Biochemist: The target is a peptidase C39 domain-containing protein, possibly just one domain of it, and the binder is a 65-residue minibinder.

Target sequence: MSVNFVKQPTLNTCVSACLAMILNKPVEDVIEEFHNRYYNNWEITISEYLTKNGVKHHCCEGGGRETLHMGGLFLCTVPSLNIPGALHQIVIDMTDHKFIVHDPIKGWEGKKFYVGPDQDPEELGAFIIHTWVKDVEILPY

Starting binder: EIIKLNDEGIEKLIDGELPSGSFSRPLTDEEIDKLRNANIEERPDIILELIRSGVFKDPRLFEPF

Predicted starting complex, target first:
Amino acid sequence: MSVNFVKQPTLNTCVSACLAMILNKPVEDVIEEFHNRYYNNWEITISEYLTKNGVKHHCCEGGGRETLHMGGLFLCTVPSLNIPGALHQIVIDMTDHKFIVHDPIKGWEGKKFYVGPDQDPEELGAFIIHTWVKDVEILPY
Amino acid sequence: EIIKLNDEGIEKLIDGELPSGSFSRPLTDEEIDKLRNANIEERPDIILELIRSGVFKDPRLFEPF
Repeated sequence: MSVNFVKQPTLNTCVSACLAMILNKPVEDVIEEFHNRYYNNWEITISEYLTKNGVKHHCCEGGGRETLHMGGLFLCTVPSLNIPGALHQIVIDMTDHKFIVHDPIKGWEGKKFYVGPDQDPEELGAFIIHTWVKDVEILPY
Repeated sequence: EIIKLNDEGIEKLIDGELPSGSFSRPLTDEEIDKLRNANIEERPDIILELIRSGVFKDPRLFEPF
């Protein structure tokens, strides 16, 4: 597996945790550099932060935003399993030619989290992912 | 601006009270009816359908948790 899991440290830091997974970077550093500017101030986008950190990527737009491909690595938006009416961000990791979900809420006591079809659905709190929208495709290198 | 998927946020979405250029196309009457009839738990799925349909230029308008 090329992605090291990162748990979100607070309920509103899922995007920062996903970025930390992509960057292989401490989540605390991502939160300091990105979270307030993104979440509260609308000063920086995910794409701008990835560019600043030297990560090649493609911002997904328009139709076909649910189509995945083997070998790909994606930042995706999903419905929250834990907060009614909220959205949530996860990583879909197909770099090992399996459908793996890294859901940054995993590890929170009492919280539900998504898994992909190649993961164990019997783990307490696991829910098979049913829908998503691709936000960003991470490109090789 | 982040839009919450509470009643106020849904009303803003239906009325088009979003920053200029947020929409690539207007909502259809069917899409508006879906939003109006949805309970809070149905709203995220509807928003994802709208994003897939290309309604929004930037779907990150919506608050993630």

What is the site like?

Structural biologist: It includes a largely nonpolar stretch of the target from Val78 to Leu87, the aromatics Tyr38, Tyr39 and Trp42, a polar loop around Glu66, and the segment from Thr131 to Val133. All structures and outcomes here are computed predictions, untested by experiment.

Biochemist: Each mutant is built on the best design so far, the reference, and compared with it. What does F65Y do?

Structural biologist: Predicted affinity is essentially unchanged, so the starting design remains the reference. Phe65, the binder's last residue, touches target Asn12 and Ile83. Tyrosine trades Asn12 for Leu11 and loses a hydrogen bond to target His88, but keeps the backbone bond to Leu87. The added hydroxyl brings no evident benefit.

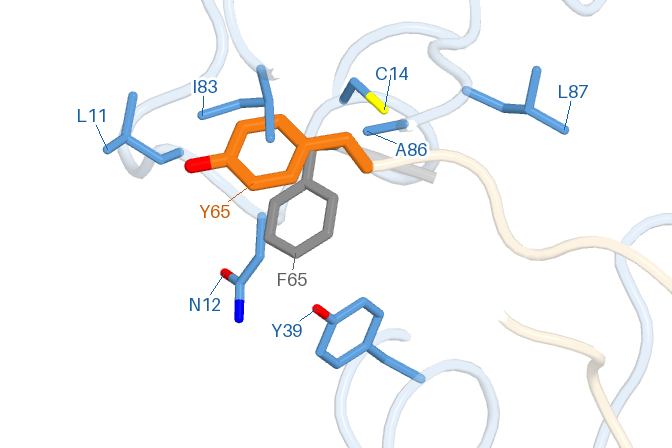
F65Y, with the old side chain in gray, the new in orange, and target residues including Leu11, Asn12 and Ile83 in blue. Each close-up shows one of several predicted models, with close polar atoms joined by dashes; only those that persist from model to model count as bonds in the text.

Biochemist: And F65L, at the same position?

Structural biologist: Predicted affinity holds about level, and the change is not kept. Leucine rests against target Ile83 and Ala86 and retains the backbone bond to Leu87, while binder Phe62 loses its Leu87 contact. An aromatic ring seems dispensable at position 65.

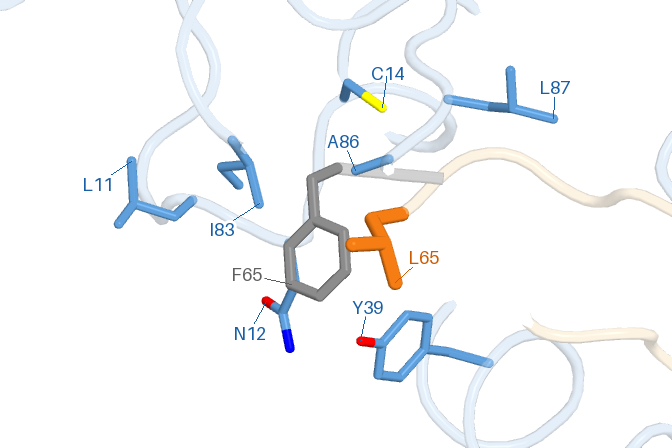
F65L beside target Ile83, Ala86 and Leu87.

Biochemist: What about L5D, in the loop near the binder's amino terminus?

Structural biologist: Predicted affinity decreases. Leu5 lies against target Gly85 and Leu87, whereas aspartate finds no lasting partner. A short, charged side chain probably prefers water to this nonpolar surface.

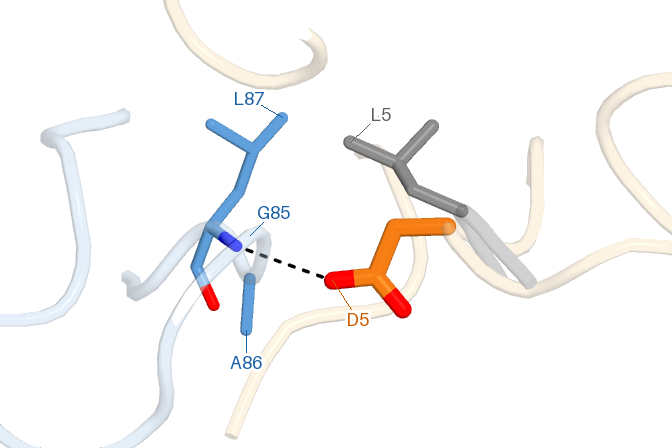
L5D near target Gly85, Ala86 and Leu87, with the old binder overlaid on the new pose.

Biochemist: How does L5I/L48A fare?

Structural biologist: There is a large decrease in predicted affinity. In the reference, Leu48 on the binder's third helix nestles among target Val78, Pro79, Trp132 and Val133. The mutant cannot be placed reliably, so its contacts are unknown. Alanine may leave that hydrophobic patch underfilled, but the change at position 5 could contribute too.

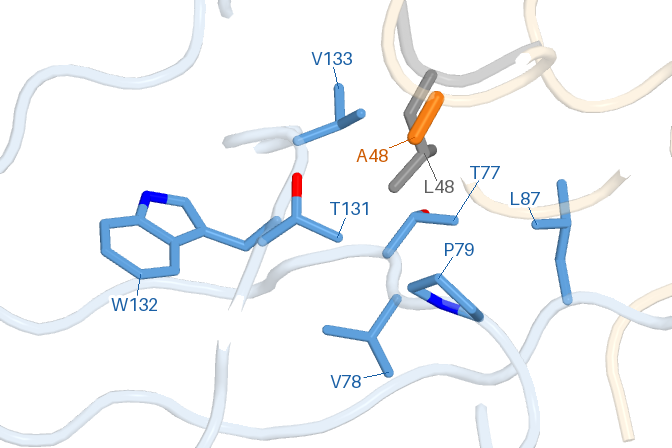
L48A among target Val78, Pro79, Trp132 and Val133.

Biochemist: What happens with F62K, in the binder's tail?

Structural biologist: It decreases predicted affinity. The ring's contact with target Leu87 disappears, Lys62 bonds through its backbone to target Thr45, and the binder shifts. New contacts form, including binder Pro19 with target Trp42, but binder Glu63 and Pro64 stop resting on target Tyr39 and Val15, respectively. Phenylalanine may help position the tail.

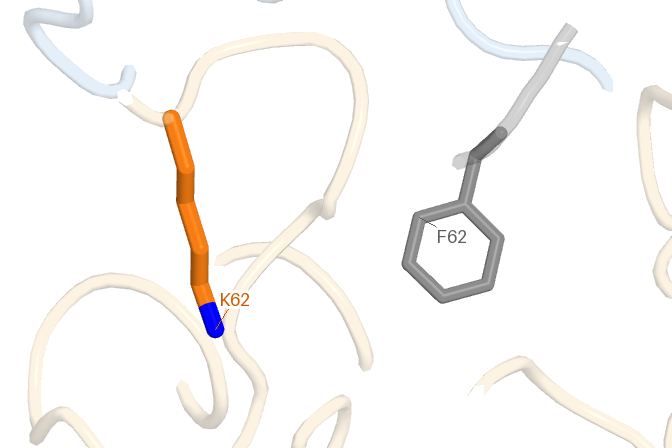
F62K, with the old binder overlaid on the new pose and no target residue near enough to draw.

Biochemist: And I40Y, on the third helix?

Structural biologist: Predicted affinity decreases here too. Ile40 fits against target Pro84 and Gly85 and makes a backbone hydrogen bond to Gly85. Tyrosine preserves the bond but loses the packing, suggesting that its long, flat ring suits this loop less well than a compact aliphatic group.

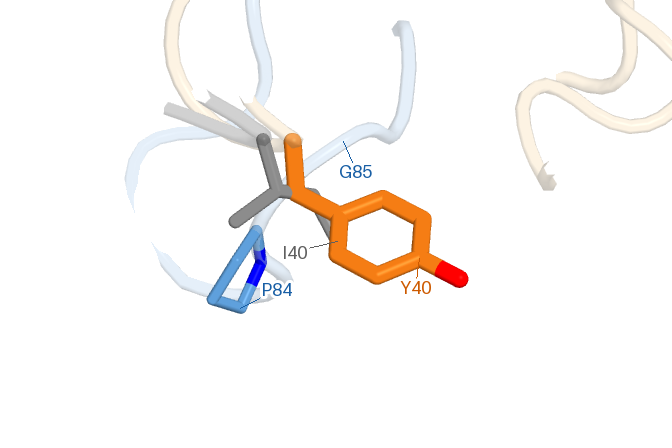
I40Y next to target Pro84 and Gly85.

Biochemist: What comes of I40A/P44F, both on that helix?

Structural biologist: Predicted affinity decreases sharply. Binder Pro44 normally sits against target Pro79, Gly85 and Leu87, but this mutant has no dependable bound arrangement. Alanine could give up the packing of Ile40, and phenylalanine could crowd the space around position 44. Their effects cannot be separated.

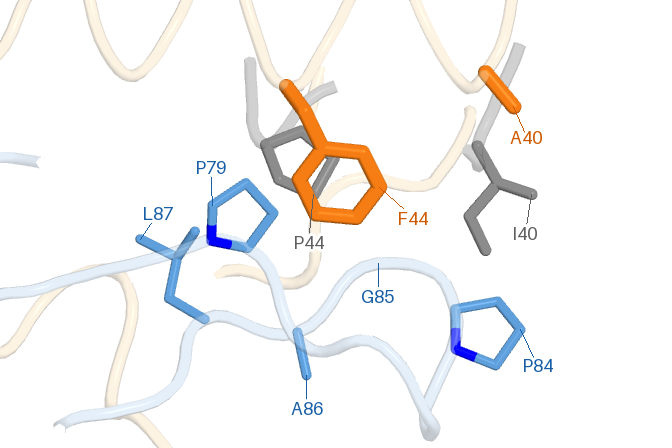
I40A/P44F with target Pro79, Pro84, Gly85 and Leu87.

Biochemist: How about E1K/P44I?

Structural biologist: That pair decreases predicted affinity. At the binder's amino terminus, Lys1 leans on target Trp42, which glutamate only grazes, while binder Ile2 loses that contact. Ile44 keeps proline's partners and adds target Ala86. However, binder Ile40 loses its backbone bond to Gly85, and Leu48 leaves target Val78. The extra bulk may unseat the helix, though neither change is tested alone.

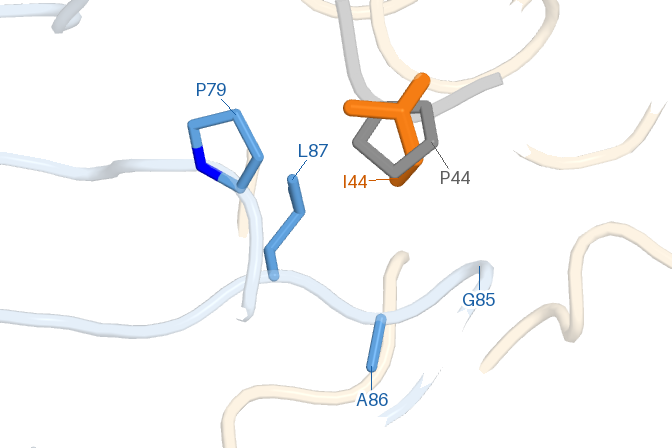
P44I against target Pro79, Gly85, Ala86 and Leu87.

Biochemist: What is the result for L5P/L48V?

Structural biologist: A steep decrease in predicted affinity. Binder Pro5 still touches target Gly85 but not Leu87, and Val48 retains target Pro79, Trp132 and Val133 but not Val78. Both replacements reach less far than leucine, so either may leave nonpolar surface poorly covered.

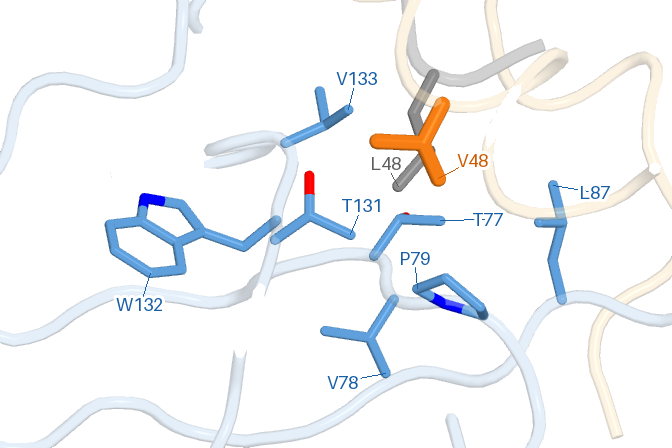
L48V with target Val78, Pro79, Trp132 and Val133.

Biochemist: And L48F on its own?

Structural biologist: Predicted affinity decreases greatly. Leucine's fit between target Pro79 and Trp132 gives way to a complex too uncertain to interpret. This time position 48 alone is responsible. Hydrophobicity is apparently not enough, and the rigid ring may be too large for the space.

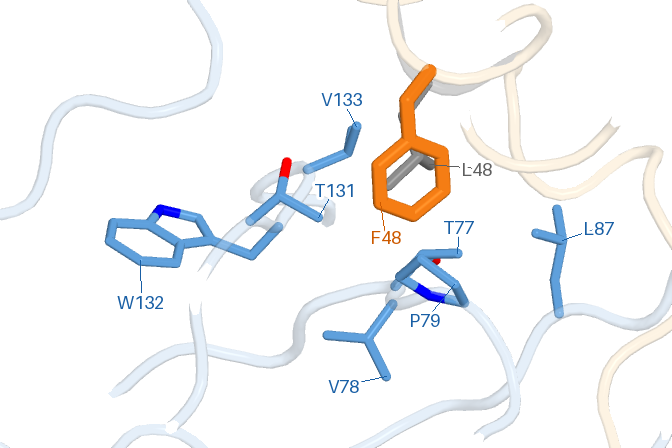
L48F amid target Val78, Pro79, Trp132 and Val133.

Biochemist: What does R52N/F65I do?

Structural biologist: Predicted affinity increases greatly, and this mutant becomes the reference. On the third helix, Arg52 forms a salt bridge with target Glu66 and hydrogen bonds to Thr131 and the Trp132 backbone. Asn52 gives up the salt bridge but bonds to the backbones of target Arg65, Glu66 and Trp132, while its own backbone pairs with Gly64. A short amide, able to donate and accept hydrogen bonds, plausibly suits this exposed main chain.

In the tail, Ile65 keeps target Asn12, Ile83 and the Leu87 backbone bond, adds Ala86 and loses the His88 bond. Binder Arg60 also gains contact with target Trp42. The increase belongs to the pair, and both changes carry forward.

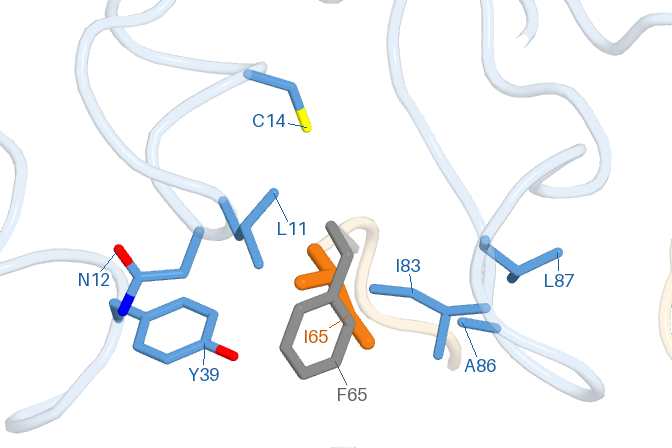
F65I beside target Asn12, Ile83, Ala86 and Leu87.

Biochemist: On that background, how does P44T/L48V compare?

Structural biologist: It brings a large decrease in predicted affinity. Thr44 adds target Ala86 and Leu87 to the contacts proline makes in this reference, but Val48 falls short of target Thr77 and Val78. Binder Ile51 also leaves target Arg65, and Asn52 loses its bond to the Glu66 backbone. Together, the changes seem to disturb the fit further along the helix.

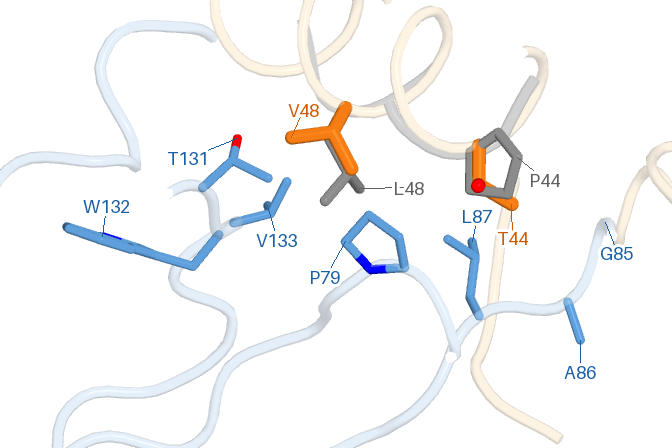
P44T/L48V with target Pro79, Gly85, Leu87, Trp132 and Val133.

Biochemist: What about D15N/N52R?

Structural biologist: Predicted affinity decreases. Position 15, on the binder's first helix, has no persistent target contact with either residue. The restored Arg52 bonds to target Gly64, Thr131 and Trp132, but lacks asparagine's bonds to the Arg65 and Glu66 backbones, and the original salt bridge does not return. That points toward position 52, although an indirect effect of D15N remains possible.

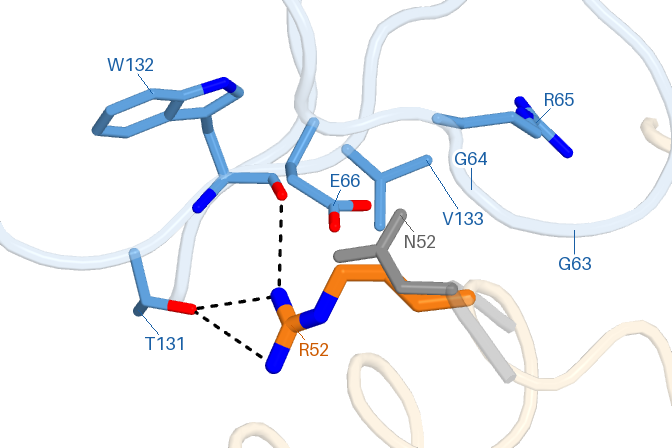
N52R near target Gly64, Arg65, Glu66, Thr131 and Trp132.

Biochemist: And R60K, in the tail?

Structural biologist: Predicted affinity increases, making this the new reference. Arg60 lies against target Trp42 and Thr45. Lysine keeps the positive charge and touches only Trp42, while binder Glu63 gains a hydrogen bond to that tryptophan. The slimmer side chain may let the tail settle more favorably around the indole ring.

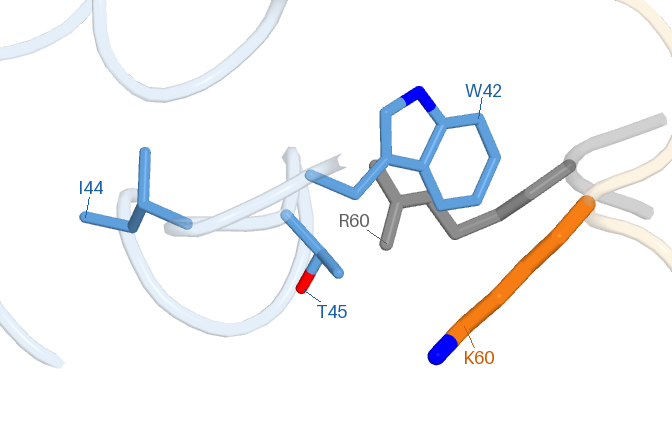
R60K alongside target Trp42, Ile44 and Thr45.

Biochemist: With Lys60 in the binder, what does D15N/N52R do?

Structural biologist: Now the decrease in predicted affinity is large. Asn15 still has no stable target partner, and Arg52 again lacks the bonds to the target's Arg65 and Glu66 backbones. The tail also rearranges: Lys60 and Glu63 leave target Trp42 and touch Thr45 and Tyr38, respectively, while Pro64 loses its backbone bond to target Tyr39. Those further losses may explain the heavier cost.

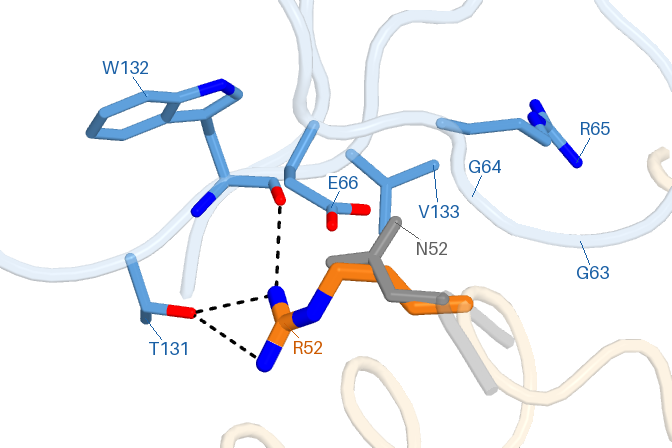
N52R with target Gly64, Arg65, Glu66, Trp132 and Val133.

Biochemist: How does G21K/P64I turn out?

Structural biologist: The mutant shows decreased predicted affinity. Binder loop position 21 makes no sustained target contact before or after. Pro64 touches target Val15, His88 and Gln89, and isoleucine exchanges Gln89 for Leu87 and drops the backbone bond to Tyr39. Binder Lys60 and Glu63 also disengage from target Trp42. Proline's rigidity may organize the tail, though replacing the glycine could matter as well.

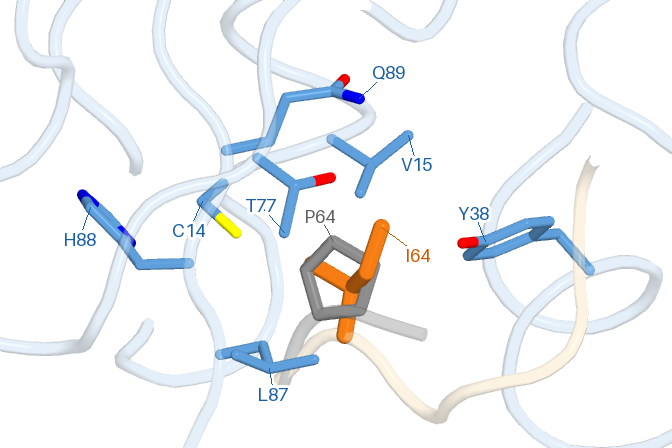
P64I among target Val15, Leu87, His88 and Gln89.

Biochemist: What follows from E63L?

Structural biologist: Predicted affinity decreases. Glu63, in the tail, rests on target Tyr39 and hydrogen-bonds to Trp42. Leucine touches target Tyr38 instead, and its side chain cannot accept a hydrogen bond. Even this aromatic patch appears to reward a suitably placed polar group.

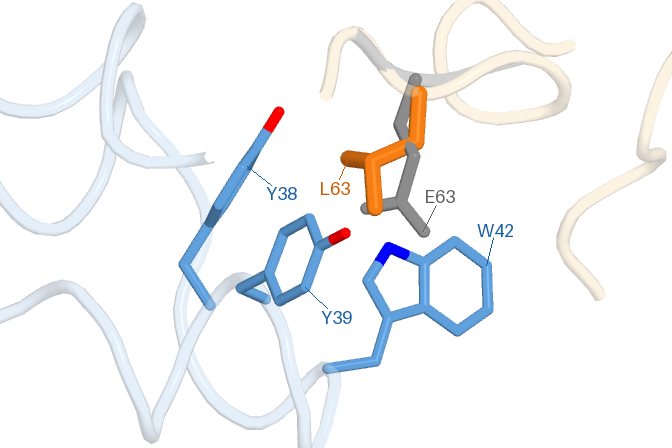
E63L beside target Tyr38, Tyr39 and Trp42.

Biochemist: And I65M?

Structural biologist: This change decreases predicted affinity. Methionine retains target Ile83, Ala86 and the Leu87 backbone bond, but loses Asn12. The backbone bonds from binder positions 64 and 65 to target Tyr39 disappear, and Glu63 moves from target Tyr39 and Trp42 to Tyr38. Tyrosine and leucine lose Asn12 without penalty on the starting background, so the tail's rearrangement is the likelier cause. Isoleucine, branched close to the backbone, may hold it steadier.

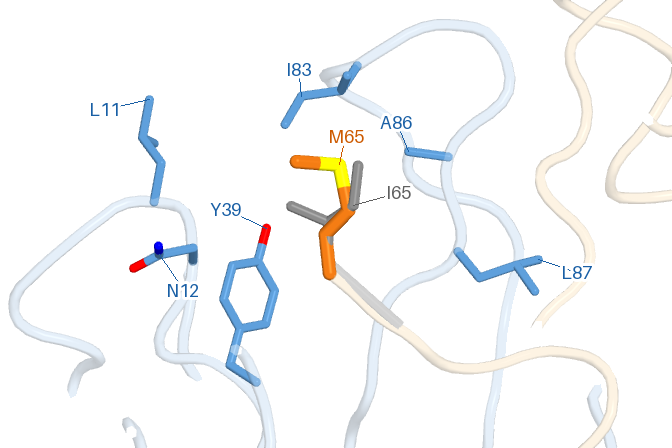
I65M near target Asn12, Tyr39, Ile83, Ala86 and Leu87.

Biochemist: Which design is best overall?

Structural biologist: The one carrying R52N/R60K/F65I. Its predicted affinity is far above that of the start, and its interface is modelled with confidence.

Final binder: EIIKLNDEGIEKLIDGELPSGSFSRPLTDEEIDKLRNANIEERPDIILELINSGVFKDPKLFEPI

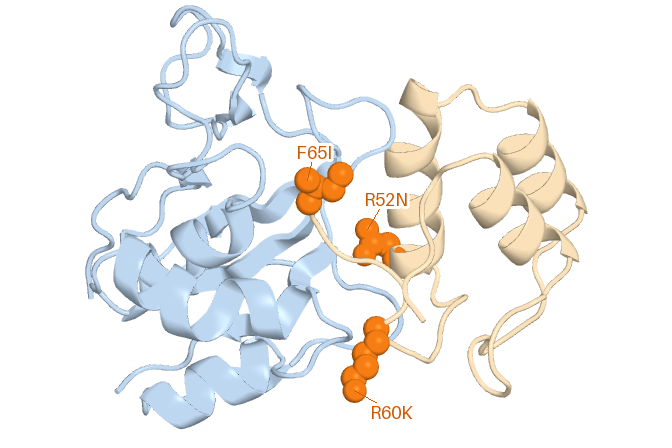
The final complex, with the target in pale blue, the binder in pale orange, and the R52N/R60K/F65I side chains as orange spheres.

Biochemist: So what does this target want from a binder?

Structural biologist: The predictions favor a closely fitted helix with nonpolar side chains of particular sizes: Ile40 against target Pro84 and Gly85, compact Pro44 against target Pro79, and Leu48 reaching target Val78, Trp132 and Val133. Binder Leu5 and Ile51 extend that surface to target Leu87 and Val133, respectively. At position 52 they favor a short amide that bonds to the target's backbone, although that evidence comes from paired changes.

In the tail, they favor Lys60 and a hydrogen-bond acceptor, Glu63, beside target Trp42, with Phe62 retained. Pro64 and the branched Ile65 supply nonpolar contacts while their backbones bond to target Tyr39 and, for Ile65, Leu87.

They argue against aspartate at binder position 5, aromatic rings at 40 or 48, lysine at 62, leucine at 63 and methionine at 65. Every mutant that shortens Leu48 or replaces Pro44 or Pro64 also loses predicted affinity, always alongside another change. An added local contact can come with lost hydrogen bonds elsewhere, so each change is best judged across the whole interface.